Scientist: The target is a bacterial DUF305 domain-containing protein, with this sequence: MKRMITAGLLAFGWLAAAHAEHPGAHLHGAPDVPAQYGPSFERFAGEMNVGMGKMMTDMHAPGYTGDPDIDFLAMMIPHHEGAVDMARLVLQHGNDPVTRKLAEDIIASQRVEIEGMQRRLEGLRRGASRVDPGGYPALSGTRGD

The starting minibinder is: GLSREDLALLALLAVQIEMTGSEPLIRQIERIVEGLSPEEKEIFRSFYDFFVDEYLEMMRRSQ

Predicted structure:
Amino acid sequence: MKRMITAGLLAFGWLAAAHAEHPGAHLHGAPDVPAQYGPSFERFAGEMNVGMGKMMTDMHAPGYTGDPDIDFLAMMIPHHEGAVDMARLVLQHGNDPVTRKLAEDIIASQRVEIEGMQRRLEGLRRGASRVDPGGYPALSGTRGD
Amino acid sequence: GLSREDLALLALLAVQIEMTGSEPLIRQIERIVEGLSPEEKEIFRSFYDFFVDEYLEMMRRSQ
């Protein structure tokens, strides 16, 4: 059973492995049907699909420089921005107070992570030192600021 | 309980959170999902699997 999976670096590797269990036989597993749920959900689903597409485009648009530290940050910043955008859609369309609280928490925490990743990426592009454990505050194995 | 629409929204957030690696947010969504009824869990899982498949497809196209 695919339950909760710790995201981050493992998520991309795990997603590829999980797909191997369903090598194309899962192409109809989508829940039908944003259209079945009425005009408000239909607008949300359209906005979600546009936002997911933009997120994926932005994650891959830089291409790979060959520097894994730079390449990871350049990909993860737009991913986190996409998560904030999806949380905003939940606040616009959702009705469940618990899910809306989760969306608020996502926005607050992801904005901090985006700022940290942006600063670190800018530094790495300028040739900043990598002697200390650098990286993004939430994704490194250390608890540095 | 939650409507199908709200369960879809929750599933979307769950996939996004897991991709970020934010443990506090992951634990928060796990607590929420544990509180769902069996029927709600099935609906949530269906949307969750759909969004995971969307990410896999997008990653495959990026290769």

Colleague: All structures and binding effects here are computed, and would need experiments to confirm them.

Scientist: The first mutant has L2→M and Q16→F. Binder L2 lies against target D96, and Q16, in the first helix, against target A83 and M86. What happens?

Colleague: Predicted affinity rises, and this becomes the reference. The pose shifts, with M2 still beside D96 and F16 also reaching target M52, M55 and G82. An aromatic ring plausibly suits this methionine-rich patch better than a polar amide, though the two changes aren't separated.

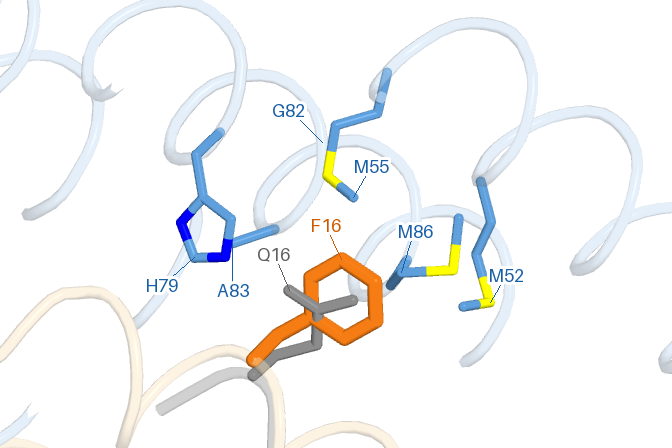
Binder change Q16→F near target M52, M55, A83 and M86, with the old side chain gray, the new one orange and target residues blue. In every panel, a dashed line is a polar contact in that particular model; the description keeps to bonds found in a majority of the models.

Scientist: What about T20→L? That threonine, a turn further along, touches target H80.

Colleague: It comes out far ahead in the prediction and is carried forward. L20 keeps H80 and adds target A83 and Q110, probably filling space that threonine left open. The binder resettles, so its L9 reaches target H93 and its I17 reaches target L102, while F16 slips off M52 and G82.

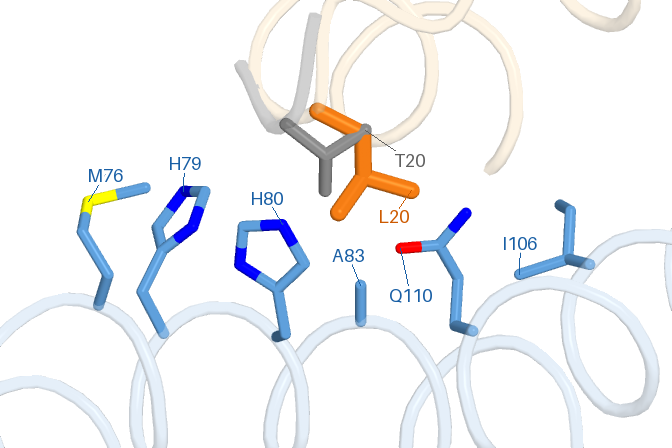
Binder change T20→L near target H80, A83 and Q110.

Scientist: And I17→V, where the isoleucine meets target L102 and I106?

Colleague: That is predicted to be neutral, so I17 stays. In a shifted pose, valine keeps I106 but loses L102. Other binder residues also cover L102, which may make the missing methyl group dispensable.

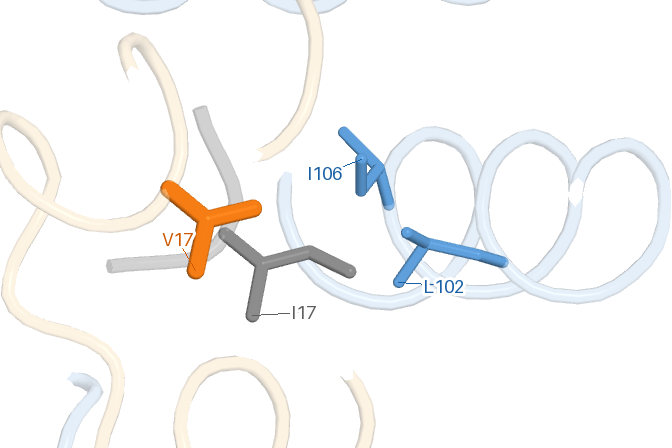
Binder change I17→V beside target L102 and I106.

Scientist: E30→D shortens an acid in the second helix that rests against target K2. Does it matter?

Colleague: Predicted affinity is about the same, and the reference stands. D30 forms a salt bridge with target R3. Either acid has a basic neighbor at the target's N-terminus, so this may simply be an even trade.

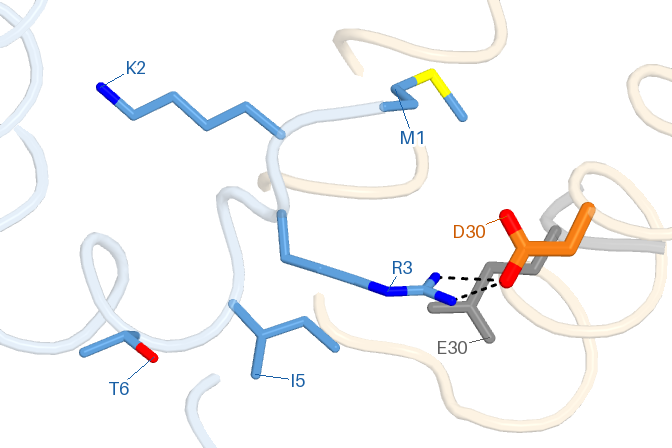
Binder change E30→D near target K2 and R3.

Scientist: Take R4→P with M19→A. Binder R4 lies against target Y37 and hydrogen-bonds to it, while M19 touches target L9 and H79.

Colleague: The calculation favors the pair, and both enter the reference. P4 stays against Y37 without the hydrogen bond, and A19 only grazes H79. As the pose shifts, binder Y55 leaves target M55 and M56. These losses don't explain the gain. Proline often suits the start of a helix, and alanine may ease crowding, but neither can be credited alone.

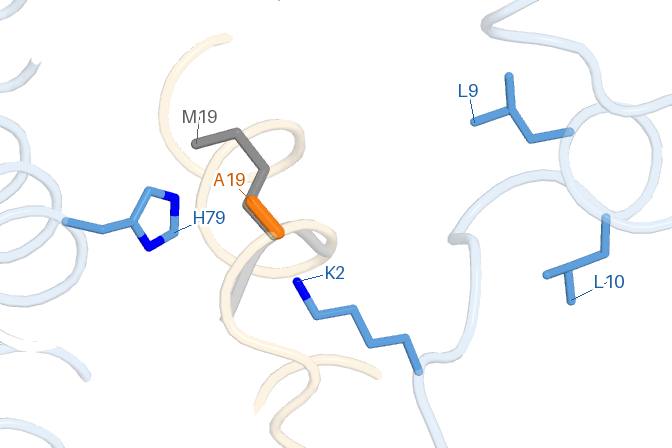
Binder change M19→A near target L9 and H79.

Scientist: How about I29→V with D49→L? Binder I29 touches target L102, and D49, in the third helix, has no lasting target contact.

Colleague: The prediction puts this mutant level with the reference, and neither change is kept. V29 retains L102 and also meets target F12, while L49 still has no steady partner. A slightly smaller hydrophobic residue seems adequate at 29.

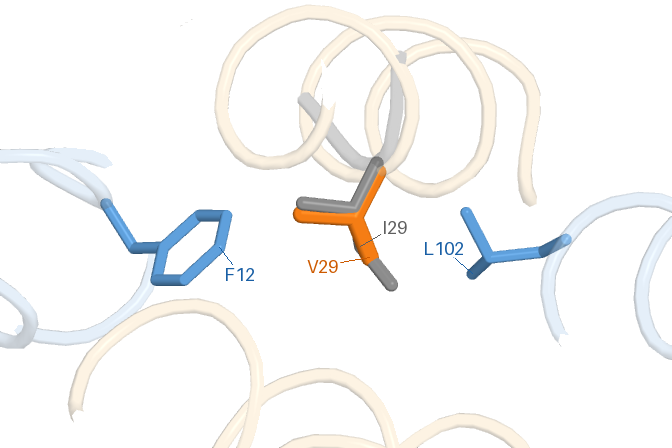
Binder change I29→V near target F12 and L102, with the earlier binder overlaid on the new pose.

Scientist: Consider F16→V and Q28→M. Binder F16 now contacts target M55, A83 and M86. Q28 lies against target L102 and hydrogen-bonds to D105.

Colleague: Predicted affinity falls sharply, so both are dropped. The pose moves, V16 no longer reaches M55, and M28 keeps L102 but cannot make the bond to D105. Binder L12 also loses target M86. An underfilled methionine patch, the missing hydrogen bond, or both could be responsible.

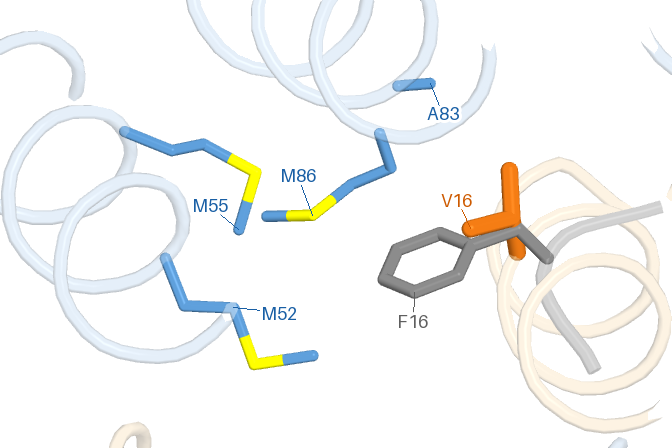
Binder change F16→V among target M52, M55, A83 and M86.

Scientist: What of L10→Y with S62→Q? Binder L10 sits against target T99, and S62 has a backbone hydrogen bond with target H60.

Colleague: This mutant is strongly disfavored by the calculation and is set aside. No reliable binding arrangement emerges, so there are no new contacts to read. Tyrosine may be too bulky beside T99, but the change at 62 could contribute.

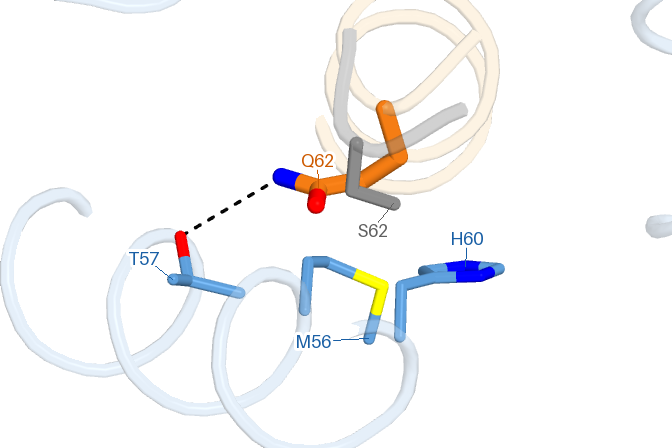
Binder change S62→Q near target M56, T57 and H60.

Scientist: And Y55→S alone? In the reference, that third-helix tyrosine hydrogen-bonds to target H79.

Colleague: It is predicted to be highly deleterious, and Y55 stays. Serine loses the bond and only brushes target M52 and M56. The pose shifts, and binder S62 loses its bond to target H60 too. Both side chains carry a hydroxyl, so the reach and bulk of the ring are probably what count.

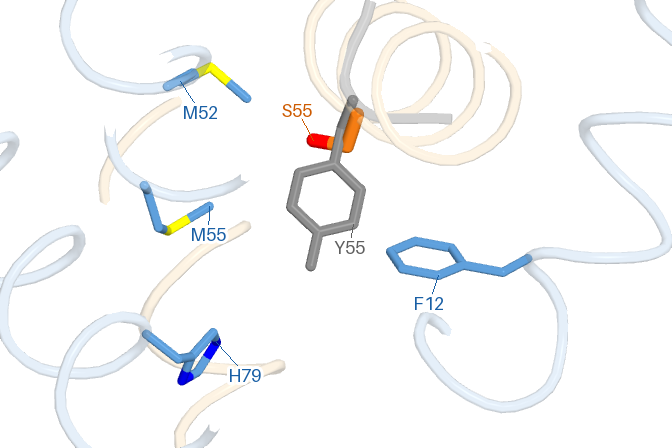
Binder change Y55→S near target M52, M55 and H79.

Scientist: Back in the first helix, E5→M replaces a glutamate lying against target Y37 and F41. How does that fare?

Colleague: It comes out ahead in the prediction and becomes the reference. M5 contacts target S40, F41 and F44, and binder F51 now reaches F44 as well. A long, flexible, uncharged side chain likely fits these aromatic rings better than a carboxylate, which is costly to strip of water.

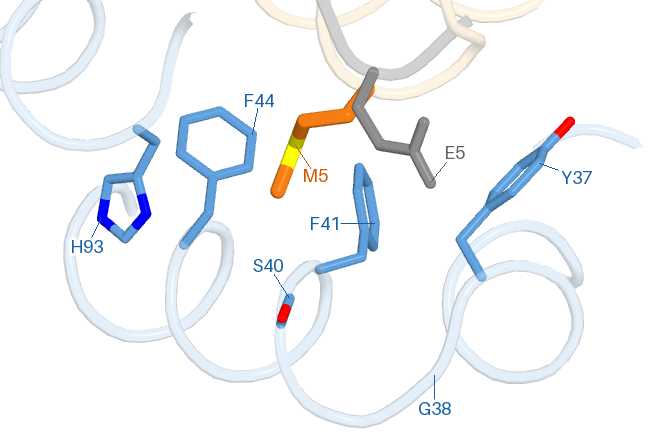
Binder change E5→M near target Y37, S40, F41 and F44.

Scientist: Suppose L10→M is paired with D49→L. Binder L10 still touches target T99, and D49 has no regular partner.

Colleague: Predicted affinity drops steeply, with no dependable placement of the binder, and the reference is unchanged. D49→L was tolerated alongside I29→V, so suspicion falls on position 10. Since methionine and tyrosine both appear in mutants that lose a reliable pose, leucine's branched shape may matter beyond size alone. Neither change was tried by itself, though.

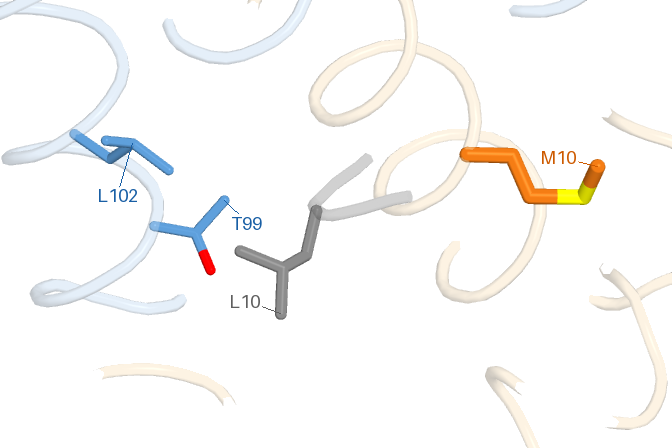
Binder change L10→M near target T99 and L102, with the mutant overlaid on the earlier design's pose.

Scientist: What does M5→V do, given that the methionine spans target S40, F41 and F44?

Colleague: The calculation disfavors it, so M5 remains. Valine touches only F41, and a new hydrogen bond from binder D49 to target H19 doesn't make up the difference. Taken with the glutamate result, this suggests position 5 needs both length and nonpolar character.

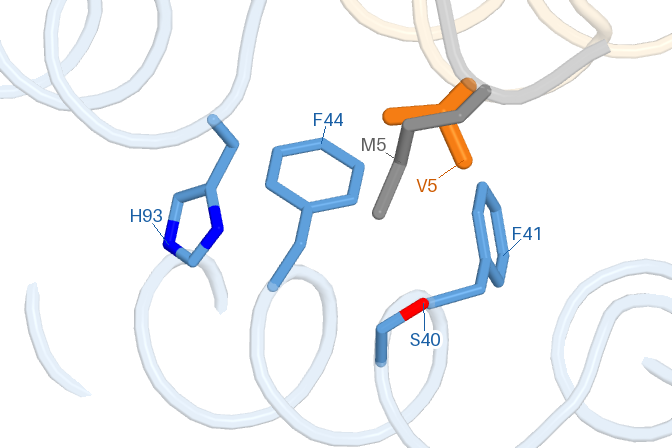
Binder change M5→V near target S40, F41 and F44.

Scientist: And M58→F, late in the third helix, where the methionine meets target M52 and M56?

Colleague: Predicted affinity holds about steady, and M58 is retained. F58 keeps both neighbors and adds target G53. This spot seems to accept either large hydrophobic side chain, with no advantage for the ring.

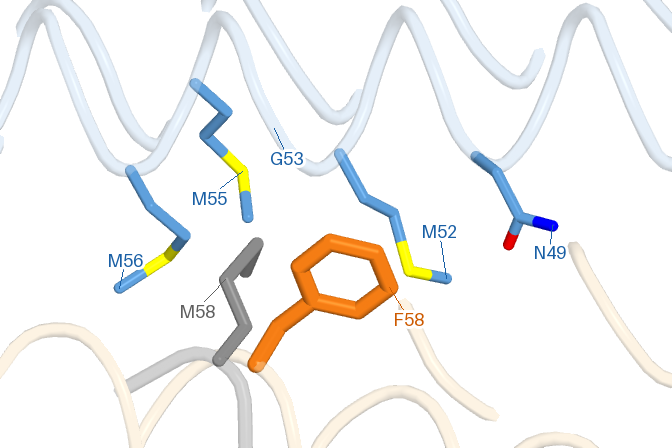
Binder change M58→F near target M52, G53 and M56.

Scientist: Take E18→W with E54→S. Binder E18 is in marginal contact with target I5 and L9, and E54 with target N49.

Colleague: The pair comes out far behind in the prediction and is discarded. The model finds no trustworthy pose, which such faint original contacts don't explain. Tryptophan might crowd the target's N-terminal segment, or serine might weaken the binder's third helix, but both ideas are guesses.

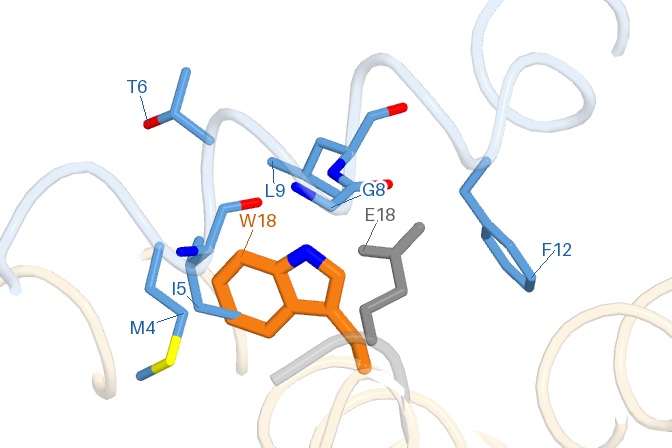
Binder change E18→W near target I5, L9 and F12, with the mutant overlaid on the earlier design's pose.

Scientist: What about E42→H and Y48→M? Binder E42 has no persistent target contact, while Y48 rests against target L9.

Colleague: Predicted affinity falls, and neither is adopted. Neither new residue holds a contact with the target, although binder Y55 regains target M56. Losing the ring against L9 is a plausible cause, but an effect of H42 can't be excluded.

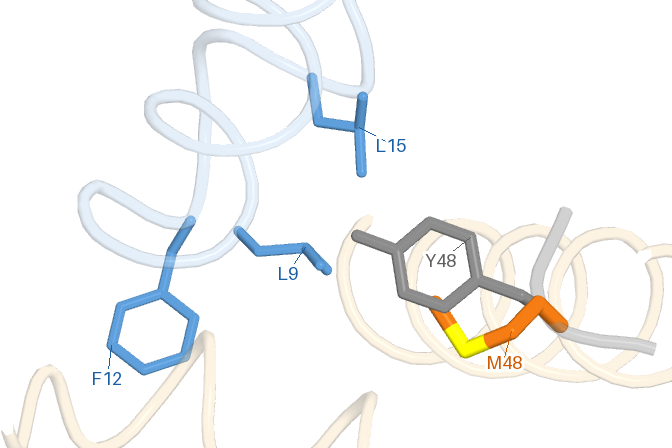
Binder change Y48→M near target L9, F12 and L15.

Scientist: And L25→N with I32→N, in the second helix? Binder L25 touches target D105 and I106, and I32 touches target V98 and L102.

Colleague: Together they are predicted to be very deleterious, so the reference stands. Neither asparagine stays in touch with the target. The pose shifts, binder L13 loses target I106, and binder D6 loses its bond to the backbone of target D96. Polar amides probably cover this largely hydrophobic helix face poorly, though each one's share is unknown.

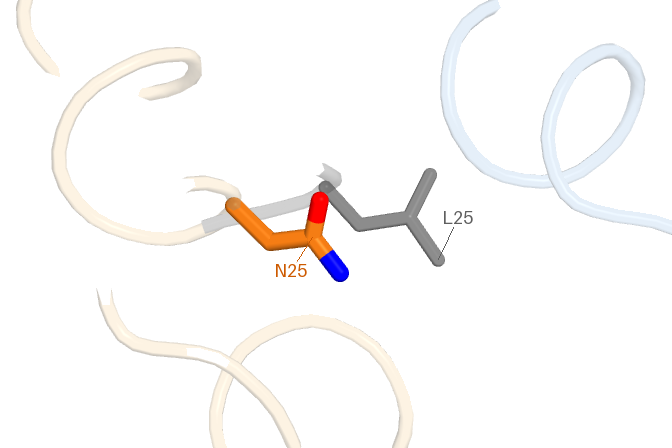
Binder change L25→N, with the earlier binder overlaid on the new pose and no target residues drawn.

Scientist: Which design is best overall?

Colleague: The one carrying L2→M, R4→P, E5→M, Q16→F, M19→A and T20→L. It comes out far ahead of the start in the prediction, with a confidently modelled interface. Its sequence is: GMSPMDLALLALLAVFIEALGSEPLIRQIERIVEGLSPEEKEIFRSFYDFFVDEYLEMMRRSQ

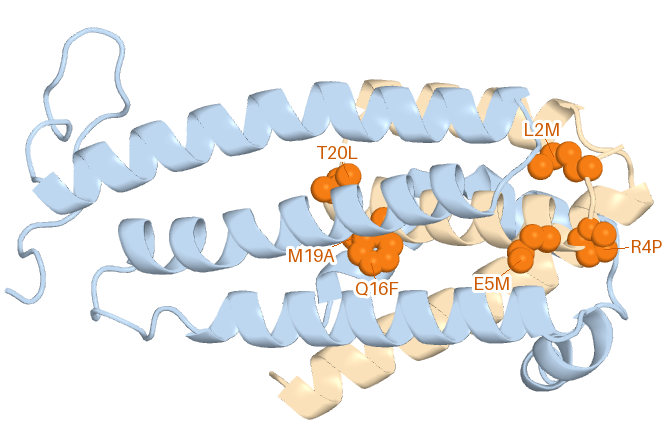
The final complex, with the target pale blue, the binder pale orange and side chains that differ from the start as orange spheres.

Scientist: So what does this target want from a binder?

Colleague: The predictions favor a first helix whose nonpolar side chains reach well into the target's surface. The clearest cases are leucine at binder position 20, against target H80, A83 and Q110, and methionine at 5, against target F41 and F44. Paired changes also point to phenylalanine at 16 among the target's methionines, and leucine at 10 beside target T99. Binder L9, L12 and L13, never varied, fill out that face.

On the second helix, the calculation appears to prefer hydrophobic residues at 25 and 32, covering target V98, L102 and I106, with binder Q28 bonding to target D105. On the third, it favors tyrosine at 55 reaching target H79, and possibly a ring at 48. Binder positions 17, 29, 30 and 58 tolerate similar residues without predicted gain.

The predictions argue against shortening the side chain at 5 or 55, or returning to glutamate at 5 or threonine at 20. Less certainly, they warn against shrinking 16, replacing leucine at 10, adding bulk at 18, and making the second helix's contact face polar.